Improving a nanobody against an LprI-like protein, one candidate at a time

The target is the lysozyme inhibitor LprI-like N-terminal domain-containing protein from Flavobacteriales.

Target sequence: MKLFYLSIFLLILHSVGAQSRIENGFAMNPDYQPYTNWIDTSYAQCMQNWTTNMEWGACIGEHHQNWSDFMNKEYNELLDLLNEDGKKLLVESQKAWRDNNMAQDDFWNYFGEVKADFFGREGTFGAYMTDLQNTRSRAVELHAYKEAFSYD

Starting nanobody, the first incumbent, numbered sequentially from its first residue: EVQLVESGGGLVRAGGSLRLSCAASLRDDAFIIRTAGWFRQDPGKEREFVAAIGRLLSIKSYPDSVKGRFTISKDNARNAVYLQMNNLKPEDTAVYYCAVADGYFVPEEGYRYWGQGTQVTVSS

Backbone model:
């Protein structure tokens, strides 16, 4: 609860830049529901119940790892559905996503070093929550591709 | 797939120093090394956490048993993680394992890839 405004602020910023191409197209359909799964429900419950920084960290770590595992599963299953040209493009796309994610973390580390007075608990929390959301967004995007390529 | 190779172990007298290295190689894998850690184990005992470092904000963790004596560091350009061990004691004798996770603040069971270990022996 005490991070409610920071969490809402980060979610608003994330939703502006994070939706997949497939989901944006389907959002024109009035019956469309955004993808969610058990990780989303578990994360929401965990984030409502923490009382210490250590408990907060455990919530972030557990759910970030669950999204990373889900992303890796969806990536590999999607690869199996593609011909050789599609595989090469997906490999390049995933590498680019990974490299960009890592580069943004490196810039954030620089920012945190030279602007340490800006960083308090909220800046640190925001960094880890944003990194989790970036992983979730990629995982959901790969899931949407996998569903599309599975459709006959 | 992530492969981890530890090096730098050996025999050293009490009070001495060693530097362990862990080299990671990644291929066509979606995995990001977000946390790298060191663990150690004596035969017949449970594995013990020794150190961890996170990629984001470079947050380091140590148990009290090694705090102030051991320092974890990383070299992102080489995909390498290091453990500097100073003022070594006989109770530091163990096989040391490097491990990595695609997440932060993870417990031991969250580490997805493990090296084969390197022996450190500290004699009196």

Every structure and every verdict on binding below is computed from modelled interfaces, not measured in a laboratory.

Candidate 1. The mutations are F31Y in CDR1 and F105G and R112D in CDR3. The set is computed to be strongly unfavorable, and the incumbent stays. In the incumbent, F31 only grazes the target's R98, F105 packs against target G57 and Y128, and R112 packs on target Q65 and forms a salt bridge with target D69. The new complex has no dependable modelled placement, so its contacts cannot be read. One likely problem is charge, since R112D sets an acid where a base had faced D69.

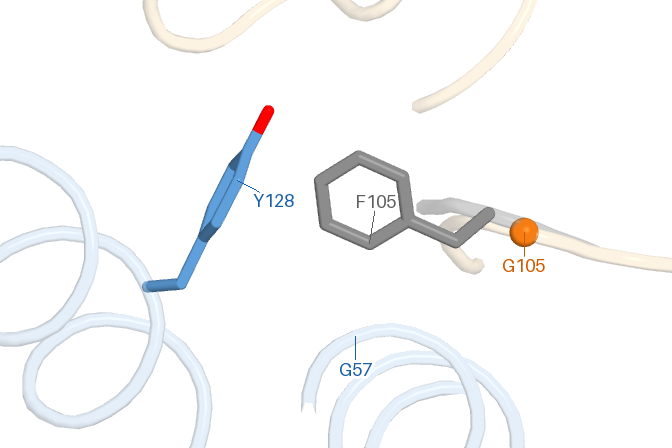
F105G in close-up, with the old side chain in gray, the new one in orange and target residues G57 and Y128 in blue. Each close-up shows one of several predicted models, with close polar atoms joined by dashes; the text counts only contacts that most of the models share.

Candidate 2. Two arginines change: R34Y in CDR1 and R55D in CDR2. Predicted affinity decreases, so neither is carried forward. Y34 still packs on target H64 and hydrogen-bonds to N101 and T135, but the salt bridge with target D131 is gone. R55 had paired with target D106, packed on M102 and bonded to that residue's backbone; D55 keeps only its own backbone hydrogen bond to N109. The loss probably reflects charge, because D55 now sits near two target acids, D105 and D106.

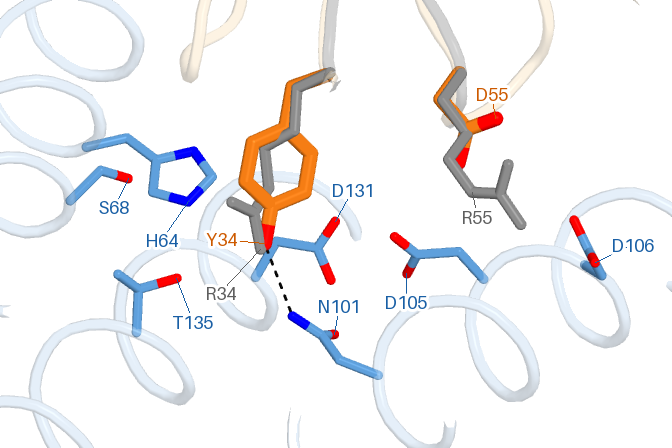
R34Y and R55D beside target residues H64, S68, N101, D105, D106, D131 and T135.

Candidate 3. L57G in CDR2 is paired with V106G in CDR3. Computed binding goes down by a large margin, and the incumbent holds. L57 packs on target T124 and Y128 while its backbone bonds to N109; V106 has only marginal contact with target G61 and Q65. The model does not settle on a reliable arrangement for the new pair. Glycine has no side chain to fill the space leucine occupied, which may be part of the cost.

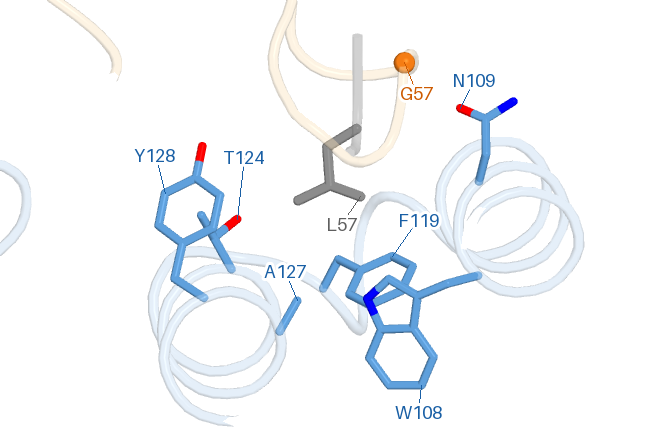
L57G and the surrounding target residues W108, N109, F119, T124, A127 and Y128.

Candidate 4. Here L56F in CDR2 joins R112N in CDR3. The pair ranks far lower than the incumbent, which is kept. L56 packs among target D105, W108, A127 and Y128, and its backbone bonds to Y128, while R112 holds its salt bridge with D69. With the predicted pose uncertain, the new contacts are unknown. Asparagine is neutral and cannot replace that salt bridge, a plausible contribution, though the effect of L56F cannot be separated from it.

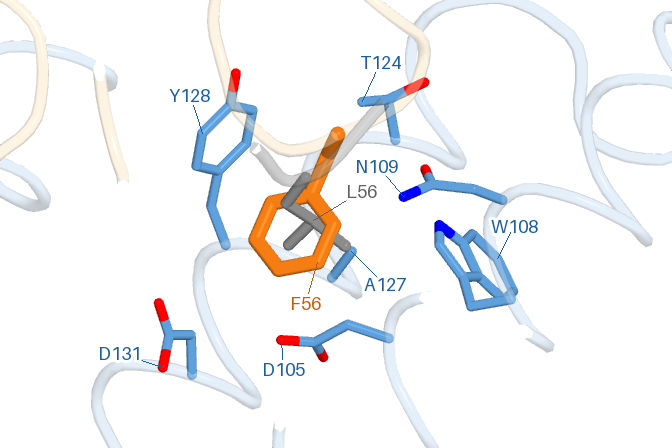
L56F near target residues D105, W108, N109, T124, A127, Y128 and D131.

Candidate 5. The mutations are D28L and I32F in CDR1 and Y104R in CDR3. Predicted affinity decreases sharply, and all three are dropped. D28 has no lasting contact with the target. I32 packs on target W97, R98, N101 and M102, and Y104 on H64 and Y128. No trustworthy pose emerges for the replacements. Arginine lacks the aromatic ring that tyrosine offers H64 and Y128, which may hurt, but three simultaneous changes leave the blame unassigned.

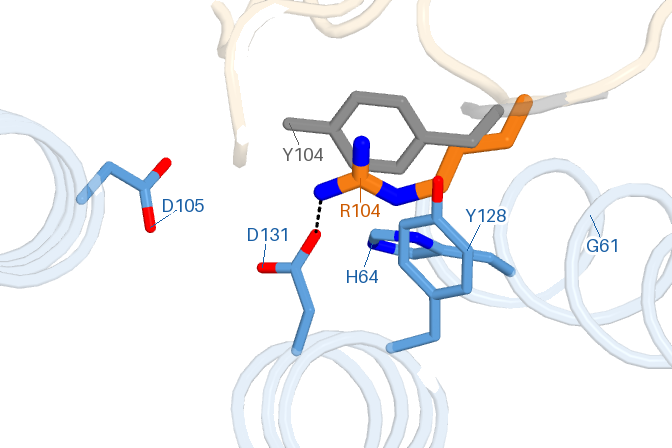
Y104R with target residues G61, H64, D105, Y128 and D131.

Candidate 6. L26K and D29N in CDR1 come with G110A in CDR3. This combination is computed to be unfavorable, so the incumbent is unchanged. N29 keeps the backbone hydrogen bond to target R98 and adds a side-chain one. Elsewhere, L26 loses a slight touch on R98, position 110 loses its backbone bond to Q65, and the unmutated R34 loses its bonds to N101 and T135. D29N also removes a negative charge near the positive R98, a possible penalty that the extra bond may not repay.

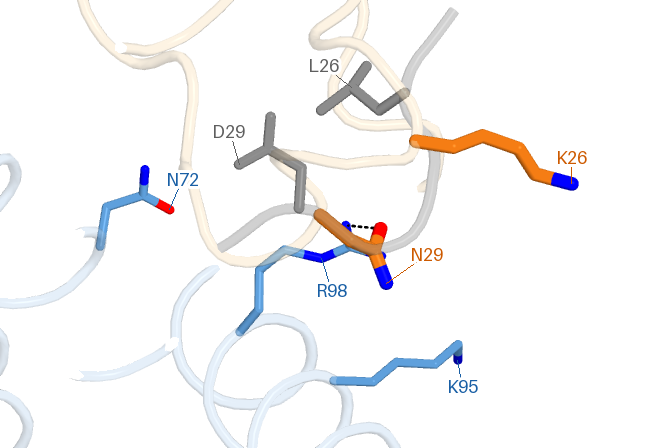
D29N and L26K near target residues N72, K95 and R98.

Candidate 7. All four mutations fall in CDR1: R27Q, A30L, I32L and R34F. The candidate ranks lower, and the incumbent remains. Position 27 has no steady contact before or after. L30 gains ground, packing on target Y75 and K95 as well as Q94, whereas L32 gives up W97 and N101. F34 still packs on H64 but loses the hydrogen bonds to N101 and T135 and the salt bridge with D131. A neutral, nonpolar ring cannot supply those polar contacts, which likely outweighs the added packing.

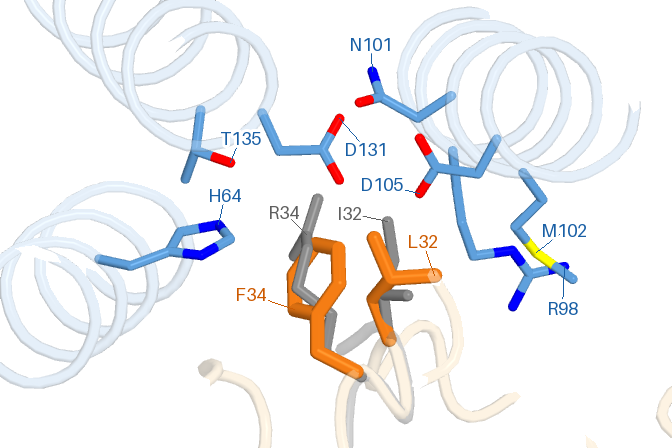
R34F and I32L against target residues H64, R98, N101, M102, D105, D131 and T135.

Candidate 8. I32Y in CDR1 is combined with I59F in CDR2. Predicted affinity increases, and this design becomes the incumbent. Y32 still packs on target R98, N101 and M102; it gives up W97 but gains a hydrogen bond to D105. F59 touches Y128 more lightly than I59 did. The tyrosine hydroxyl, which isoleucine lacks, may explain much of the gain, though the two mutations are not tested apart.

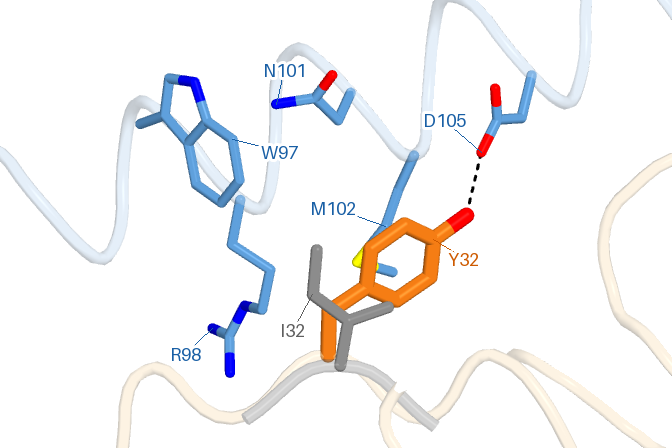
I32Y facing target residues W97, R98, N101, M102 and D105.

Candidate 9. Onto the new incumbent go A30T in CDR1 and A101S and F105L in CDR3. Computed binding goes down, and the drop is large; none of the three is kept. T30 shifts its packing from target Q94 and K95 to Y75. S101 gains a hydrogen bond to Q65, while L105 keeps G57 and Y128 but loses I60. F31 also loses its backbone bond to R98, and Y32 its packing on N101. These modest shifts do not clearly account for so large a fall.

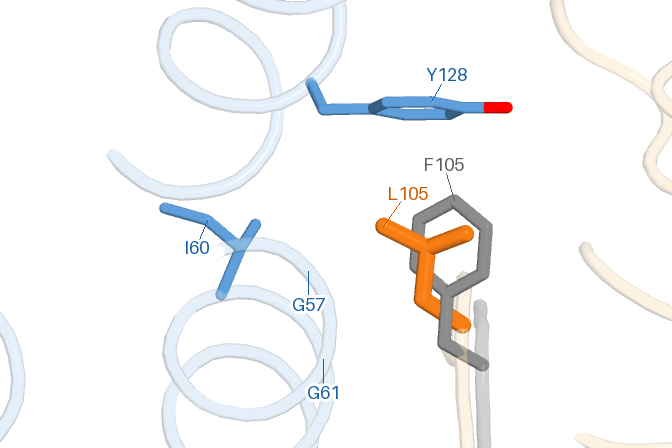
F105L with target residues G57, I60, G61 and Y128.

Candidate 10. A30T and F105L return, this time with F31Y in CDR1 in place of A101S. The trio is computed to be favorable and becomes the incumbent. T30 stays packed on target Q94 and K95, Y31 keeps the backbone bond to R98, and L105 holds G57, I60 and Y128. Y104 gains hydrogen bonds to H64 and D105, while R34 trades its D131 and T135 contacts for N101. Leucine is still nonpolar, which probably lets it serve in phenylalanine's place here.

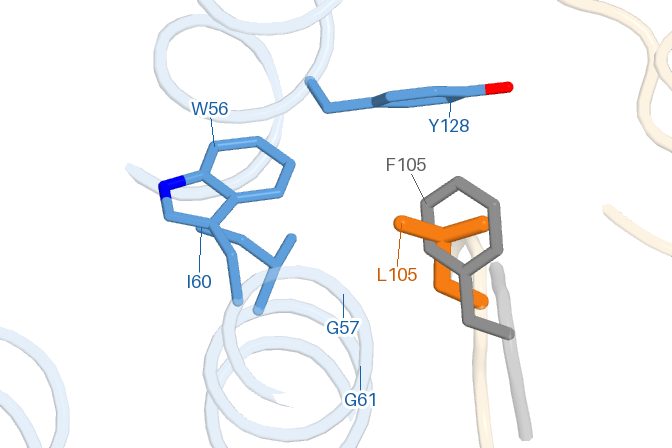
F105L in its second setting, near target residues W56, G57, I60, G61 and Y128.

Candidate 11. The mutations are A36V at the end of CDR1, K60T in CDR2 and A101S in CDR3. Predicted affinity decreases, leaving the incumbent in place. Positions 36 and 60 make no lasting target contact in either version, and S101 merely brushes target Q65. Around them, R34 regains D131 and T135 but loses N101, and the backbone bonds from D102 to S68 and from Y104 to H64 disappear. The contacts show a mixed exchange, not a clear cause.

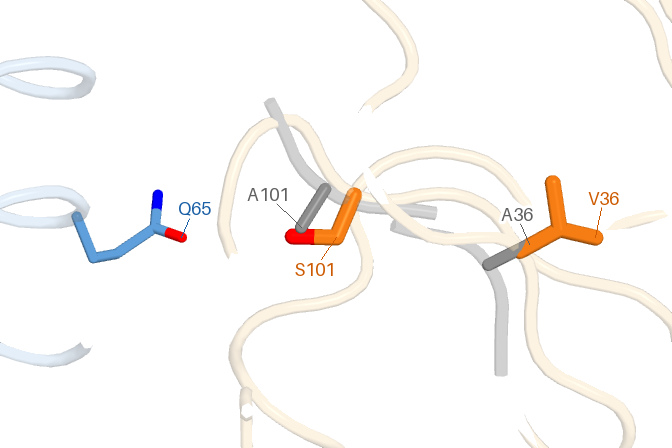
A101S and A36V, with target residue Q65.

Candidate 12. Y32L in CDR1 is tried with G110R in CDR3. The pair ranks far lower and is set aside. R110 packs on target Q65 and forms a salt bridge with D69, and R34 regains its salt bridge with D131. Against that, L32 keeps R98 and M102 but loses N101 and the hydrogen bond to D105. Leucine's side chain cannot hydrogen-bond, a likely part of the cost, although the new salt bridges make the size of the drop surprising.

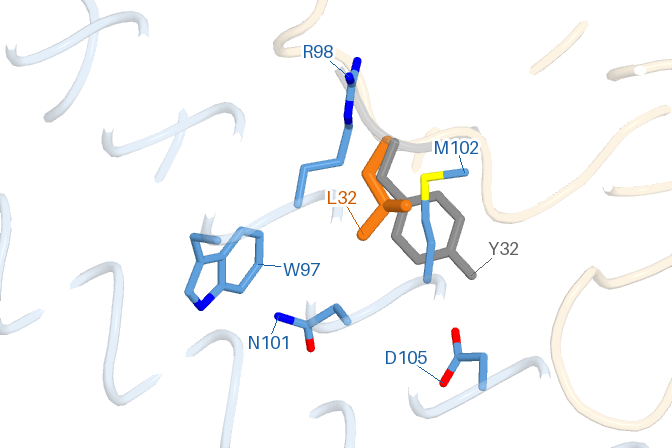
Y32L beside target residues W97, R98, N101, M102 and D105.

Candidate 13. This one combines Y32I in CDR1 with L56Y in CDR2. It is computed to be strongly unfavorable, and the incumbent survives. Y56 keeps all of L56's packing and adds hydrogen bonds to target D105 and D131. I32 recovers W97 but loses N101 and the hydrogen bond to D105. Returning to a side chain without polar groups at position 32 may matter, yet the contacts at position 56 alone would not predict this result.

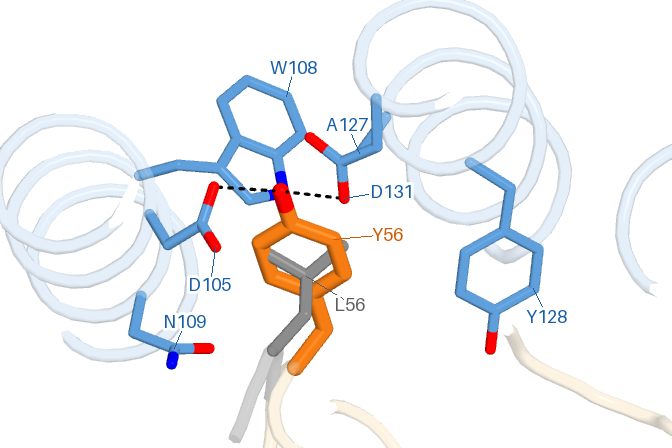
L56Y among target residues D105, W108, N109, A127, Y128 and D131.

Candidate 14. F59I in CDR2 reverses an earlier change, alongside P107S and R112L in CDR3. Computed binding goes down, so the incumbent keeps F59, P107 and R112. I59 actually packs more firmly on target Y128, and S107 retains only a faint contact with Q65. L112 has no steady contact, whereas R112 had paired with D69. An uncharged leucine cannot replace that salt bridge, which offers one possible reason, but the three mutations remain entangled.

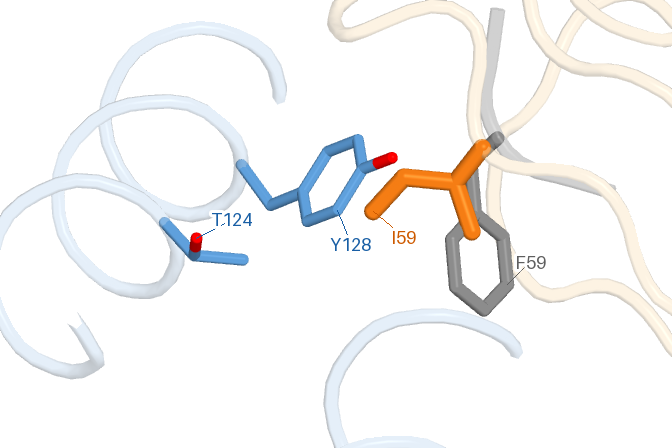
F59I near target residues T124 and Y128.

Candidate 15. The mutations are A36V in CDR1 and L105G, G110K and R112D in CDR3. The set ranks lower than the incumbent and goes no further. G105 loses all the packing that L105 had on target G57, I60 and Y128. K110 takes up a salt bridge with D69 just as D112 gives one up. Since that charge contact is roughly exchanged, the missing nonpolar side chain at position 105 is a reasonable suspect, though not an isolated one.

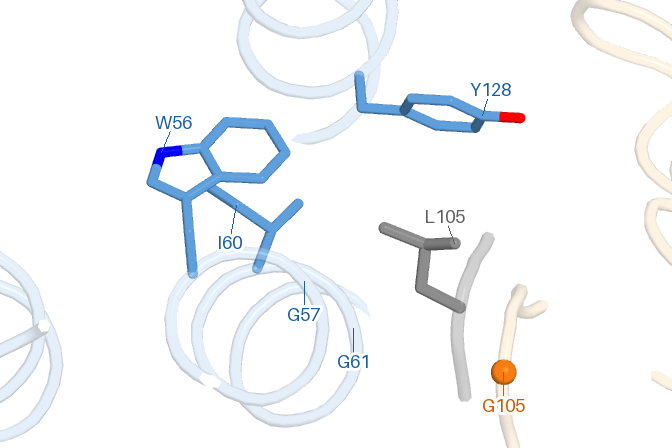
L105G with target residues W56, G57, I60, G61 and Y128.

Candidate 16. R55P in CDR2 accompanies L105K in CDR3. Predicted affinity decreases greatly, and neither mutation is retained. R55 had packed on target M102, paired with D106 and bonded through its backbone to N109; L105 had packed on G57, I60 and Y128. The modelled complex is too uncertain to show what replaces these contacts. Proline carries no charge to answer D106, which probably contributes.

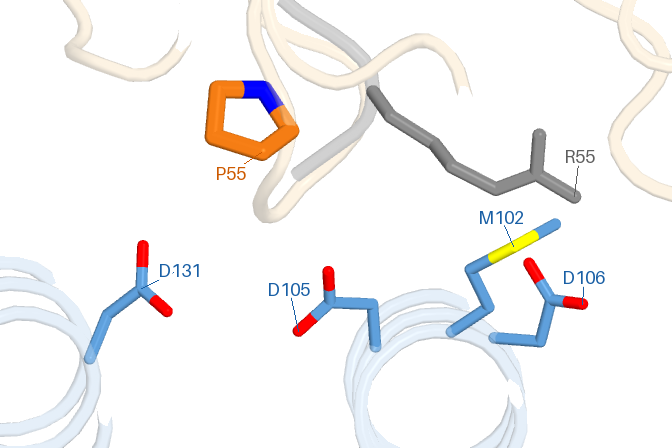
R55P near target residues M102, D105, D106 and D131.

Candidate 17. G54R and K60T in CDR2 are joined by A101S and G110K in CDR3. The combination is computed to be favorable and becomes the incumbent. R54 hydrogen-bonds to and packs on target Y128, where G54 made no steady contact. T60 and K110 have no lasting contact, and S101 only skims Q65. R34 regains D131 and T135 and adds a bond to H64, while losing N101. Arginine's long polar side chain offers contacts glycine cannot, a likely but unisolated source of the gain.

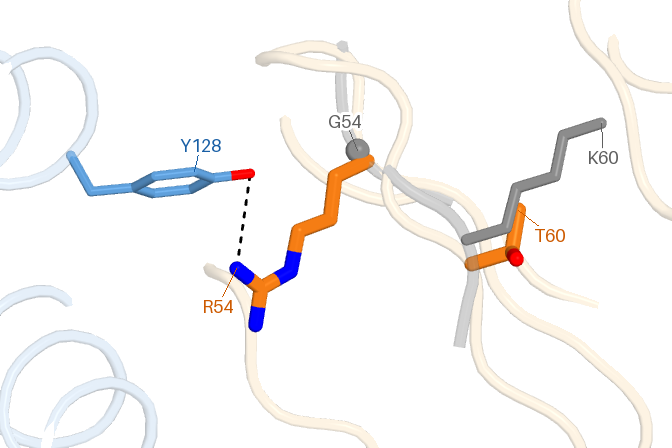
G54R and K60T, with target residue Y128.

Candidate 18. Y32W and R34S both fall in CDR1. Computed binding goes down by a wide margin, so the incumbent stands. W32 packs on target R98, N101, M102 and D105 but no longer hydrogen-bonds to D105. S34 scarcely meets H64, losing the hydrogen bonds to H64 and T135 and the salt bridge with D131. Serine is small and uncharged, so it probably cannot do arginine's work beside that acid.

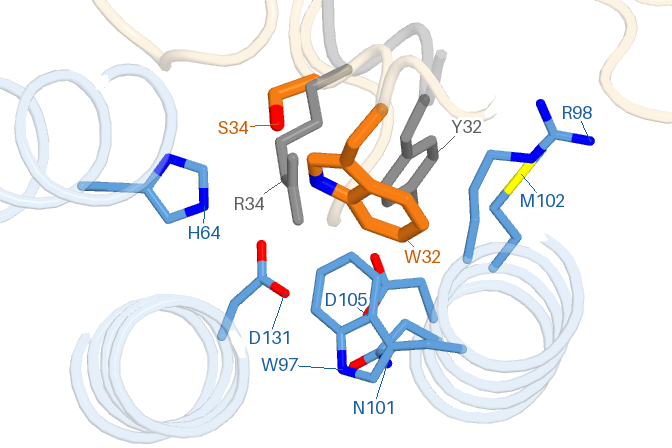
Y32W and R34S near target residues H64, W97, R98, N101, M102, D105 and D131.

The overall best is candidate 17, predicted to bind far better than the starting design. It differs from the start by A30T, F31Y, I32Y, G54R, I59F, K60T, A101S, F105L and G110K.

Final sequence: EVQLVESGGGLVRAGGSLRLSCAASLRDDTYYIRTAGWFRQDPGKEREFVAAIRRLLSFTSYPDSVKGRFTISKDNARNAVYLQMNNLKPEDTAVYYCAVSDGYLVPEEKYRYWGQGTQVTVSS

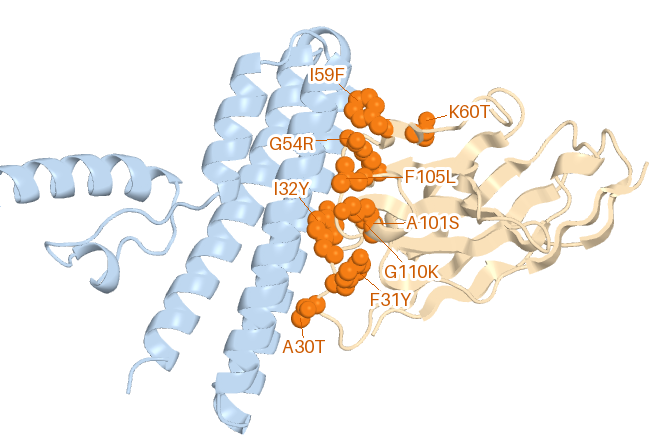
The whole final complex, with the target in pale blue, the binder in pale orange and the side chains that differ from the start as orange spheres.

What this target wants from a binder

The predictions favor positive charge facing the target's acids. R34 reaches D131 and R55 reaches D106, and every candidate that replaces either one ranks lower, always with other mutations present. R112 follows the same pattern, but its pairing with D69 is absent from the final model, so its role is less certain.

Position 32 favors tyrosine, which combines packing on R98, N101 and M102 with a hydrogen bond to D105. Candidates with phenylalanine, leucine, isoleucine or tryptophan there all fall behind, though never as single changes.

Around Y128, the predictions favor leucine at 56 and 57, and a nonpolar side chain at 105, where leucine is accepted but glycine and lysine appear only in lower-ranked sets. Y104 is best left aromatic on present evidence, and R54 is a promising addition.

The things to avoid are acids near D69, D105 and D106, and glycine where a side chain packs. Some positions stay open: A30T, K60T, A101S, F105L and G110K each appear in both higher- and lower-ranked candidates, so their effects seem to depend on their companions. New contacts alone are also a poor guide, as L56Y and G110R show. Testing these mutations singly would be the natural next step.